# Shaping a minibinder against a steroid 5-alpha reductase domain protein

The target is a steroid 5-alpha reductase C-terminal domain-containing protein from the fungal family Orbiliaceae.

Target sequence: MSTQKAPENSLSVQRGNYTSSLPGPLLFVAFRTLTVPIQYLILTRSTTLLPLKSLTLSQTLLLAMPSYIAFKHITWSLLLMRERMTLPFAFFGGISDLAFECLTSYIYTLHPINPTYSPSLLIPGTILNIIGISTELISEIQRHKFKSDPRNKGKIYTGGLWGIVRNVNYACNILFAFGYASAAGGVVYGVMYSGIYVMNFMGNAIPGIEAYMKGKYGSQWEAVEKKVKWRLCPGIY

The site is a largely hydrophobic helical surface bordered by loops. A 73-residue minibinder lays its first and second helices against it.

Starting binder: KEEARKRVKELMKILMTVMKIMAEQVRKLKDSDDDDDEDKAGRKQAINFIKNYLFFFYMLAPYLKYILKNADK

Predicted complex (target, then binder):
Amino acid sequence: MSTQKAPENSLSVQRGNYTSSLPGPLLFVAFRTLTVPIQYLILTRSTTLLPLKSLTLSQTLLLAMPSYIAFKHITWSLLLMRERMTLPFAFFGGISDLAFECLTSYIYTLHPINPTYSPSLLIPGTILNIIGISTELISEIQRHKFKSDPRNKGKIYTGGLWGIVRNVNYACNILFAFGYASAAGGVVYGVMYSGIYVMNFMGNAIPGIEAYMKGKYGSQWEAVEKKVKWRLCPGIY
Amino acid sequence: KEEARKRVKELMKILMTVMKIMAEQVRKLKDSDDDDDEDKAGRKQAINFIKNYLFFFYMLAPYLKYILKNADK
């Protein structure tokens, strides 16, 4: 008897592998939780958490954004993700998110001399971040509810937000990343930061999911590609 | 401000160290003598992620130099 498992992915989602695993999600949650105290320390230039300092509006929002991102990640990893989260994926994803959030907080502290920093981007960047994270959560909940109904076994969800673009969750990630980074360091930093997301999605995640879906669903996937034409951005990709 | 200037220089040092470590990891992954197809696929993914991060750092370095240059204005 042979049980075919998806190939081991050290750094990517194991598509088609639904075996339960708890060490991966716990490691990921630990990394995501750690961002909150660490960004506080960087933003306030402190070495200790106590006594707690009063935060400026900028410090407050620049702490709130990675905290909300972490909340989304924890919710996703514990409640919404159906695929097995492996330890390599959890470690690489967790440390990367934490490191780039640390970099972003540090870039913010350069604002007295950073000619590309724009204080006028704080509020618009925060709004974009909140909209992106919230929209992604709604999209993941929509798909989760669809896939949880046994009547939908073998069907691809194209309703709700997934009817706009095929990878609405990735599009939302690009948007909230741009909002967060632009609020911290300005549009130049924002484009560089969100560009990491674009490169990883276009170079790895999207080709991987398209290959998986073609192999698993065949003509049903081809119909989905005709119905929902664009991968990330209507009219472009 | 002088403190912010020190922060840029500190970040540039950290960046150079991280880039060196990541370049060494790419060499180690390319030199690996694994004969398992799953390990080869995992190595390719790791190399691709590290290359994307190295590209970002190559862009970040001149961005930091630009900030430092303009700190005197």

Nothing here is measured in a laboratory: every structure and outcome is a computed prediction. Each step makes substitutions in the best design so far and is compared with it. Target residues are labelled as such, and all others belong to the binder.

## The second helix and its hydrophobic partners

Step 1 changes Phe49 to Ile and Tyr53 to Phe, with no appreciable predicted change. Ile49 keeps target Phe92 but lets go of target Leu11 and Asn200. Phe53 retains the tyrosine's nonpolar partners without its hydrogen bond to target Ser96, so that bond appears dispensable. The starting design stays.

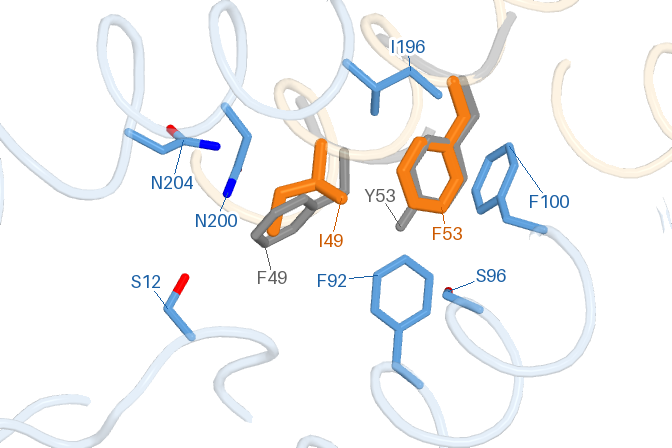
Phe49 to Ile and Tyr53 to Phe near target Phe92, Ser96 and Phe100, with old side chains gray, new ones orange and target residues blue. Dashes in these pictures mark polar contacts in a single prediction; a bond that most other predictions lack is treated as absent in the text.

Step 2 combines Ala4 to Val with Leu60 to Ala, for a large predicted loss. Val4, on the first helix, meets target Ile113 as alanine did. Ala60, however, hardly reaches target Leu103 and Met192, which leucine rested against. A gap in the hydrophobic core is the likelier cause, though neither substitution is tested alone.

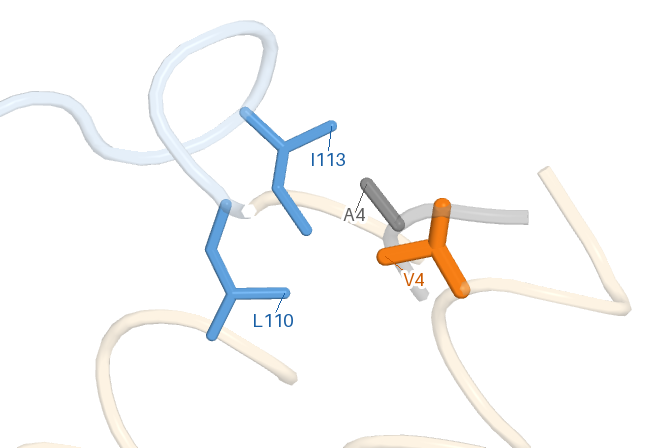
Ala4 to Val beside target Leu110 and Ile113.

In step 3, Glu38 to Asp and Phe49 to Met leave the prediction about level, and are not kept. The shorter Asp38 draws back from target Pro7, while Met49 holds only target Phe92. Position 49 seems not to need a ring.

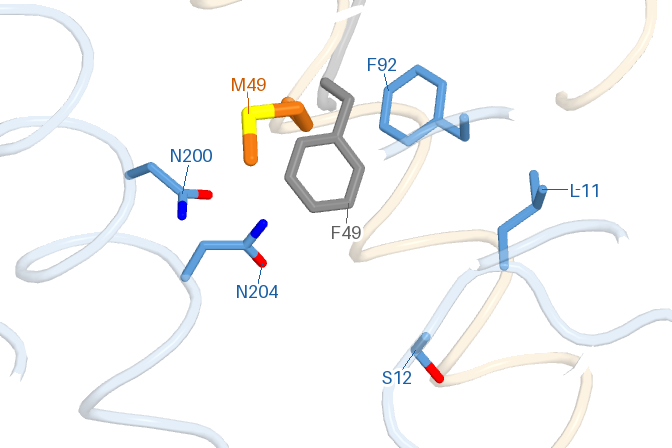
Phe49 to Met near target Leu11, Phe92 and Asn200.

Step 4, Phe49 to Tyr with Tyr53 to Trp, is also predicted to be neutral. Tyr49 lies against target Phe92 and Asn200. Trp53 stays with target Ser96 and Phe100 but gives up target Phe92, Ile196 and the hydrogen bond. The extra bulk offers no evident benefit, and the starting design remains.

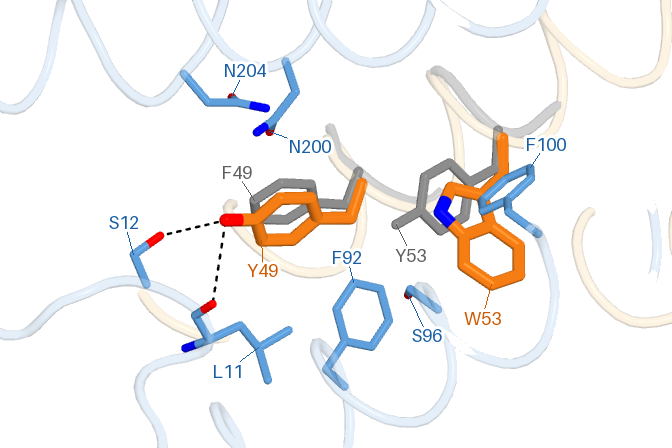
Phe49 to Tyr and Tyr53 to Trp near target Phe92, Ser96 and Phe100.

## Along both helices

Step 5 changes Ala46 to Met and Ile67 to Met, and brings a predicted gain. Met46 settles against target Leu11, which alanine only grazed. Met67 trades target Ile113 for target Ile107 and Leu110, keeping target Asn114. Long, flexible side chains plausibly reach nonpolar surface that shorter ones miss. Glu3 also forms a salt bridge with target Arg45, so the credit cannot be assigned to one contact. This becomes the best design so far.

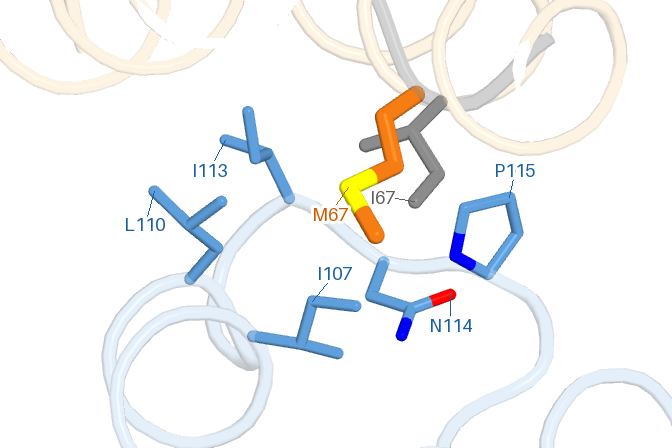
Ile67 to Met among target Ile107, Leu110, Ile113 and Asn114.

A predicted loss follows in step 6, from Glu38 to Leu, Phe56 to Tyr and Phe57 to Tyr. Leu38 still meets target Pro7, and Tyr57 loses a faint contact with target Phe100. Tyr56 keeps target Phe100, Leu103, Met192 and Ile196 and adds a hydrogen bond to target Tyr189. Burying a hydroxyl may cost more than that bond repays, but the contacts give no clear explanation.

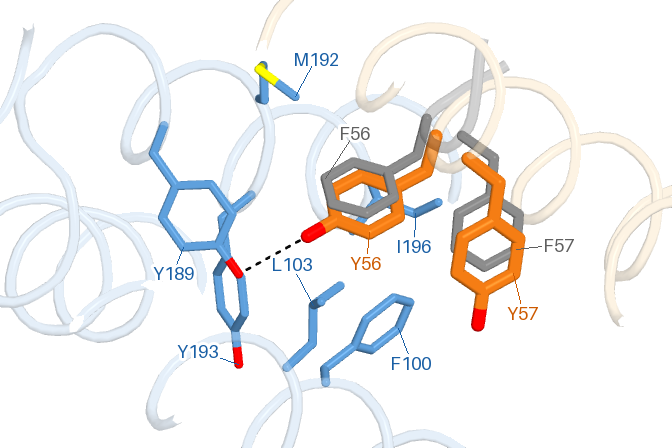
Phe56 to Tyr and Phe57 to Tyr near target Phe100, Tyr189 and Met192.

Step 7 makes Glu38 to Ala, Phe49 to Ile and Met59 to Leu, with little predicted effect, and is set aside. Ala38 leaves target Pro7, suggesting that this contact matters little. Ile49 keeps target Leu11 and Phe92, and Leu59 takes over methionine's contact with target Met192.

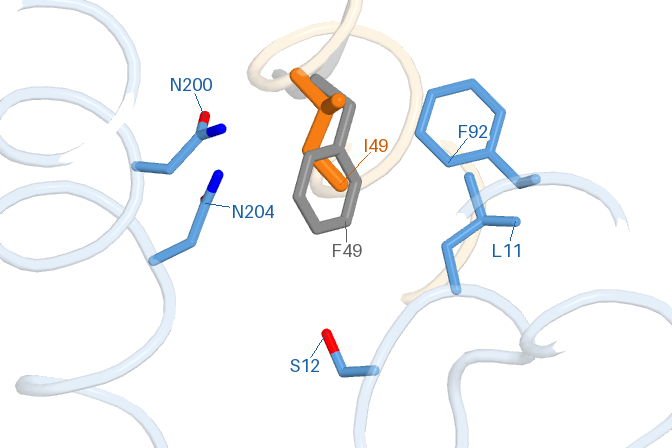
Phe49 to Ile near target Leu11 and Phe92.

For step 8, Glu3 to Leu, Glu38 to Asp and Tyr53 to Trp give a predicted loss. Leu3 cannot form the salt bridge to target Arg45, Asp38 leaves target Pro7, and Trp53 again sheds target Phe92 and Ile196. Both Asp38 and Trp53 were tolerated in earlier combinations, which points toward the missing charge pair.

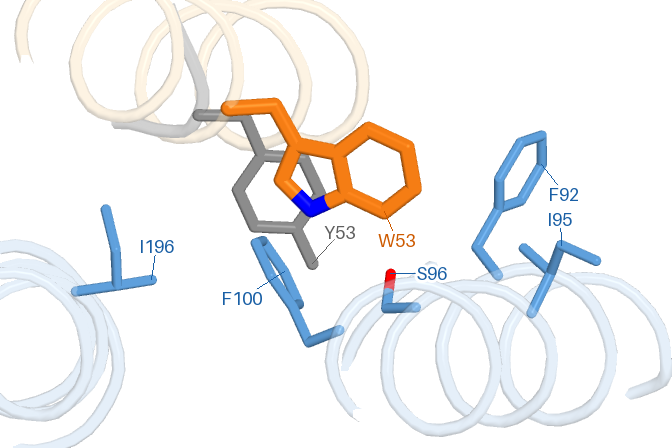
Tyr53 to Trp near target Phe92, Ser96, Phe100 and Ile196.

## The helical face and the neighbouring loop

Step 9 pairs Asn48 to Ala with Leu60 to Thr, and the result is a predicted loss. Ala48 gives up a hydrogen bond to target Asn204. The small, polar Thr60 loses target Leu103 and Tyr189 and only brushes target Met192. Either could be responsible, although shrinking position 60 echoes step 2.

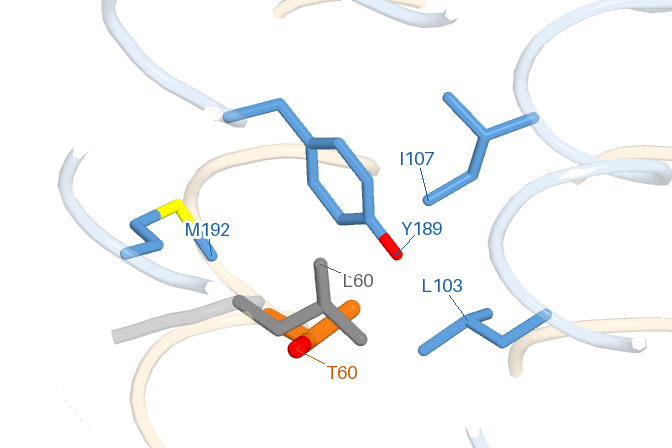
Leu60 to Thr near target Leu103, Tyr189 and Met192.

Asp39 to Glu, Leu60 to Phe and Tyr66 to His make step 10 a predicted draw, so they are not adopted. Phe60 preserves leucine's partners and adds target Ile107, so this pocket seems to accept a larger hydrophobic group. Glu39 just grazes target Asn9, and His66 keeps target Pro115 while losing target Thr116.

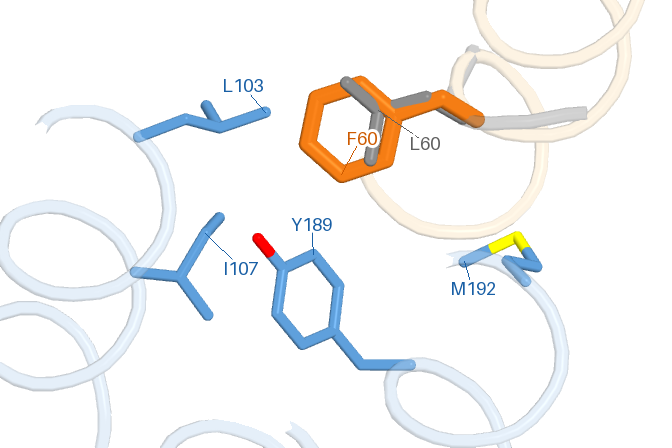
Leu60 to Phe among target Leu103, Ile107 and Tyr189.

Step 11 changes Glu38 to Gln, Tyr63 to Asn and Asn70 to Leu, at a predicted loss. Gln38 keeps target Pro7. Tyr63 lay against target Ile107, Val188, Tyr189 and Met192, and hydrogen-bonded to target Asn114 and the backbone of target Gly185. Asn63 retains almost none of this, and a small polar group probably suits that nonpolar patch poorly. Leu70 stays on target Pro115 but loses a hydrogen bond to the backbone of target Ile113.

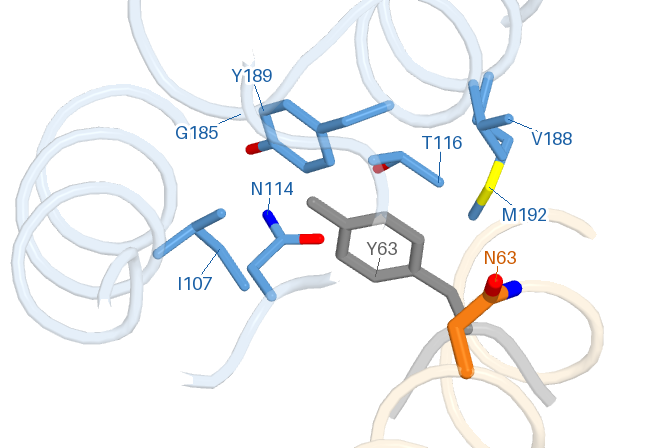
Tyr63 to Asn near target Asn114, Val188, Tyr189 and Met192.

With Arg7 to Tyr, Leu60 to Ile and Met67 to Ser, step 12 produces a large predicted loss. Tyr7 touches target Arg45 and removes a nearby like charge, but abandons target Tyr106, Leu110 and a hydrogen bond to target Thr109. Ile60 exchanges target Leu103 for target Met192, and Ser67 reaches only target Ile113. Several neighbouring contacts go together, so the blame cannot be divided.

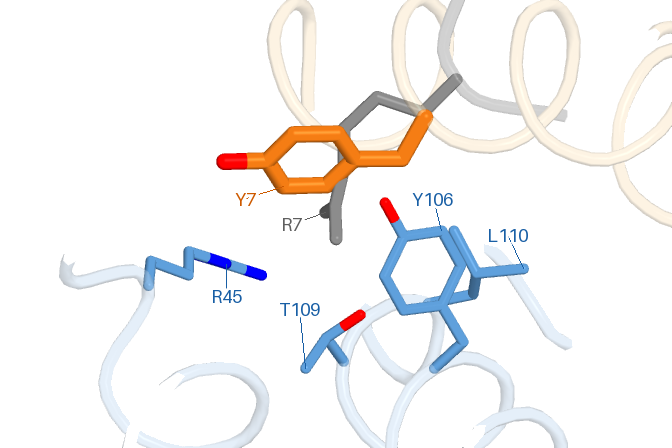
Arg7 to Tyr near target Arg45, Tyr106, Thr109 and Leu110.

The predicted loss is also large in step 13, which makes Glu3 to Arg, Phe56 to Ile and Met59 to Tyr. Arg3 replaces the salt bridge with a positive charge beside target Arg45. Ile56 keeps target Ile196 and gains target Met199, but loses target Phe100, Leu103 and Met192. Tyr59 scarcely meets target Met192. Both charge repulsion and a poorly filled core may contribute.

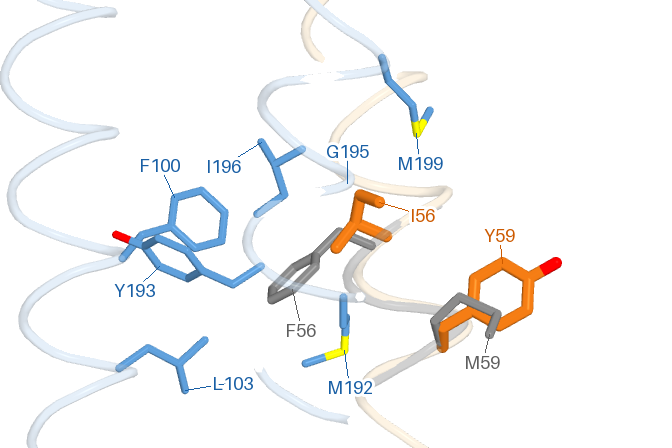
Phe56 to Ile and Met59 to Tyr near target Phe100, Leu103, Met192 and Ile196.

Step 14, Met59 to Asn with Asn70 to Val, leaves the prediction essentially unchanged and is not retained. Asn59 largely withdraws from target Met192. Val70 keeps target Pro115 without the backbone hydrogen bond to target Ile113. Both weakened contacts look optional, which shifts suspicion in step 11 toward position 63.

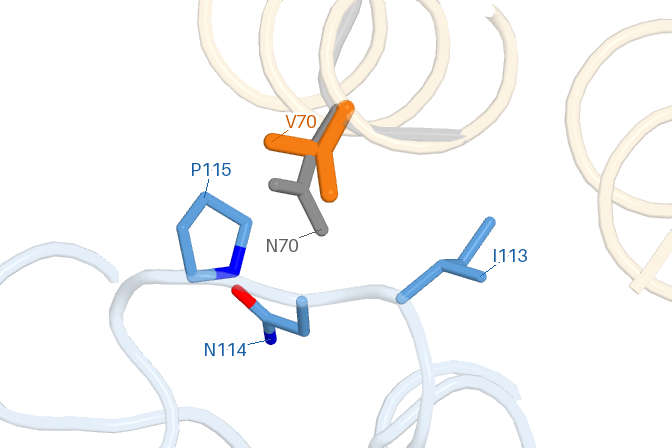
Asn70 to Val beside target Ile113, Asn114 and Pro115.

## The ends of the interface

Step 15 introduces Leu11 to Ala, Glu38 to Asp and Met67 to Ala, for a predicted loss. Ala11 keeps target Tyr106 but no longer reaches target Leu103. Ala67 falls short of target Ile107 and Leu110, and Asp38 leaves target Pro7. Reduced hydrophobic packing at the two alanines is the likely cost.

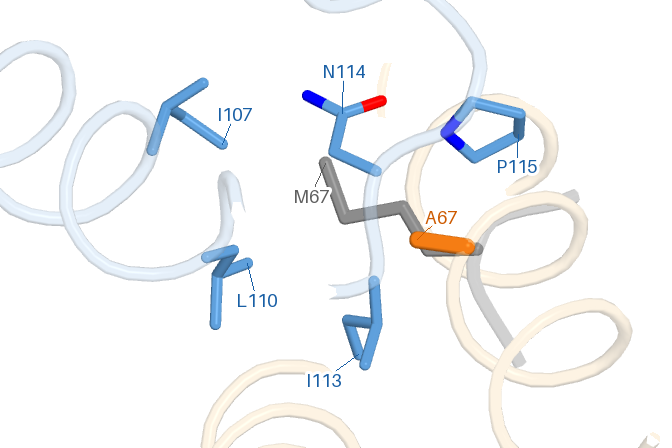
Met67 to Ala near target Ile107, Leu110 and Asn114.

In step 16, Ala4 to His, Gly42 to Glu and Phe49 to Ile yield a predicted gain. His4 adds target Pro112 to alanine's contact with target Ile113. Where glycine made no lasting contact, Glu42 hydrogen-bonds to target Ser10 and the backbone of target Leu11. Ile49 holds only target Phe92. Since Ile49 appeared in neutral steps, the new loop contacts are the more probable source of the gain. All three substitutions are carried forward.

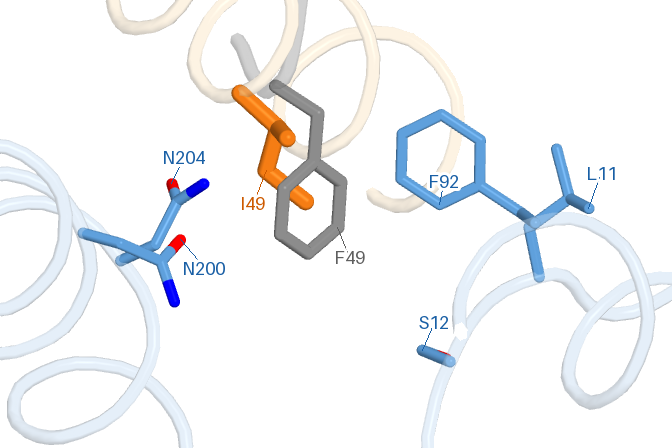
Phe49 to Ile near target Leu11, Phe92 and Asn200.

Step 17 changes Val8 to Ala, Gln45 to Met and Tyr63 to Leu, with no clear predicted change, and is not kept. Ala8 loosens its contact with target Leu110, while Met45 keeps target Asn204 and adds target Ser12. Leu63 retains only target Tyr189 and forms neither of tyrosine's hydrogen bonds. Compared with asparagine, this suggests that nonpolar character may be enough at position 63, though Met45 could be compensating.

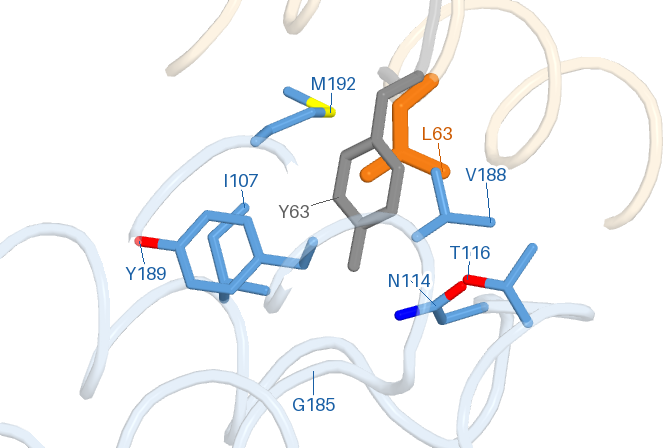
Tyr63 to Leu near target Asn114, Val188 and Tyr189.

## What the target asks of a binder

The best design overall comes from step 16. It carries Ala4 to His, Gly42 to Glu, Ala46 to Met, Phe49 to Ile and Ile67 to Met. It is a predicted gain over the start, and its interface is modelled with confidence.

Final binder: KEEHRKRVKELMKILMTVMKIMAEQVRKLKDSDDDDDEDKAERKQMINIIKNYLFFFYMLAPYLKYMLKNADK

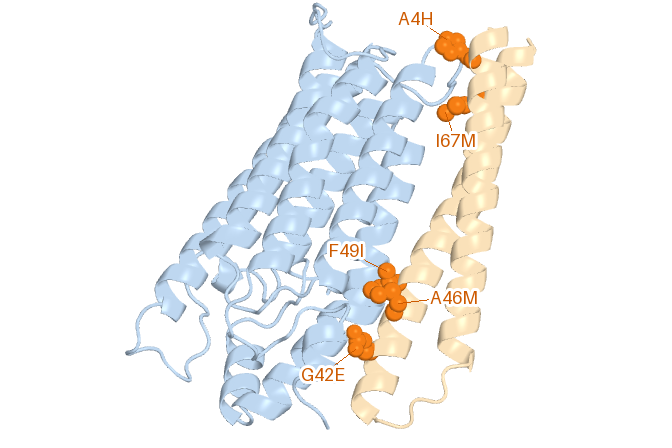
The whole final complex, with the target pale blue, the binder pale orange and side chains that differ from the start as orange spheres.

Because the substitutions came in groups, advice for any one position is an inference. The predictions favor a well-filled hydrophobic core against target Phe100, Leu103, Tyr189, Met192 and Ile196, with phenylalanine at binder position 56 and leucine or phenylalanine at 60. Around it, they favor Leu11, an aromatic residue at 53, tyrosine or possibly leucine at 63, and methionines at 46 and 67.

At the edges, they favor Glu3 opposite target Arg45, Arg7 along target Tyr106 and Thr109, His4 by target Pro112, and Glu42 by target Ser10. Position 49 accepts varied hydrophobic side chains, and positions 38, 59 and 70 appear forgiving.

The choices to avoid are those that accompany predicted losses: small or beta-branched residues at 60, tyrosine or isoleucine at 56, asparagine at 63, short side chains at 11 and 67, tyrosine at 7, and removal or reversal of the negative charge at 3.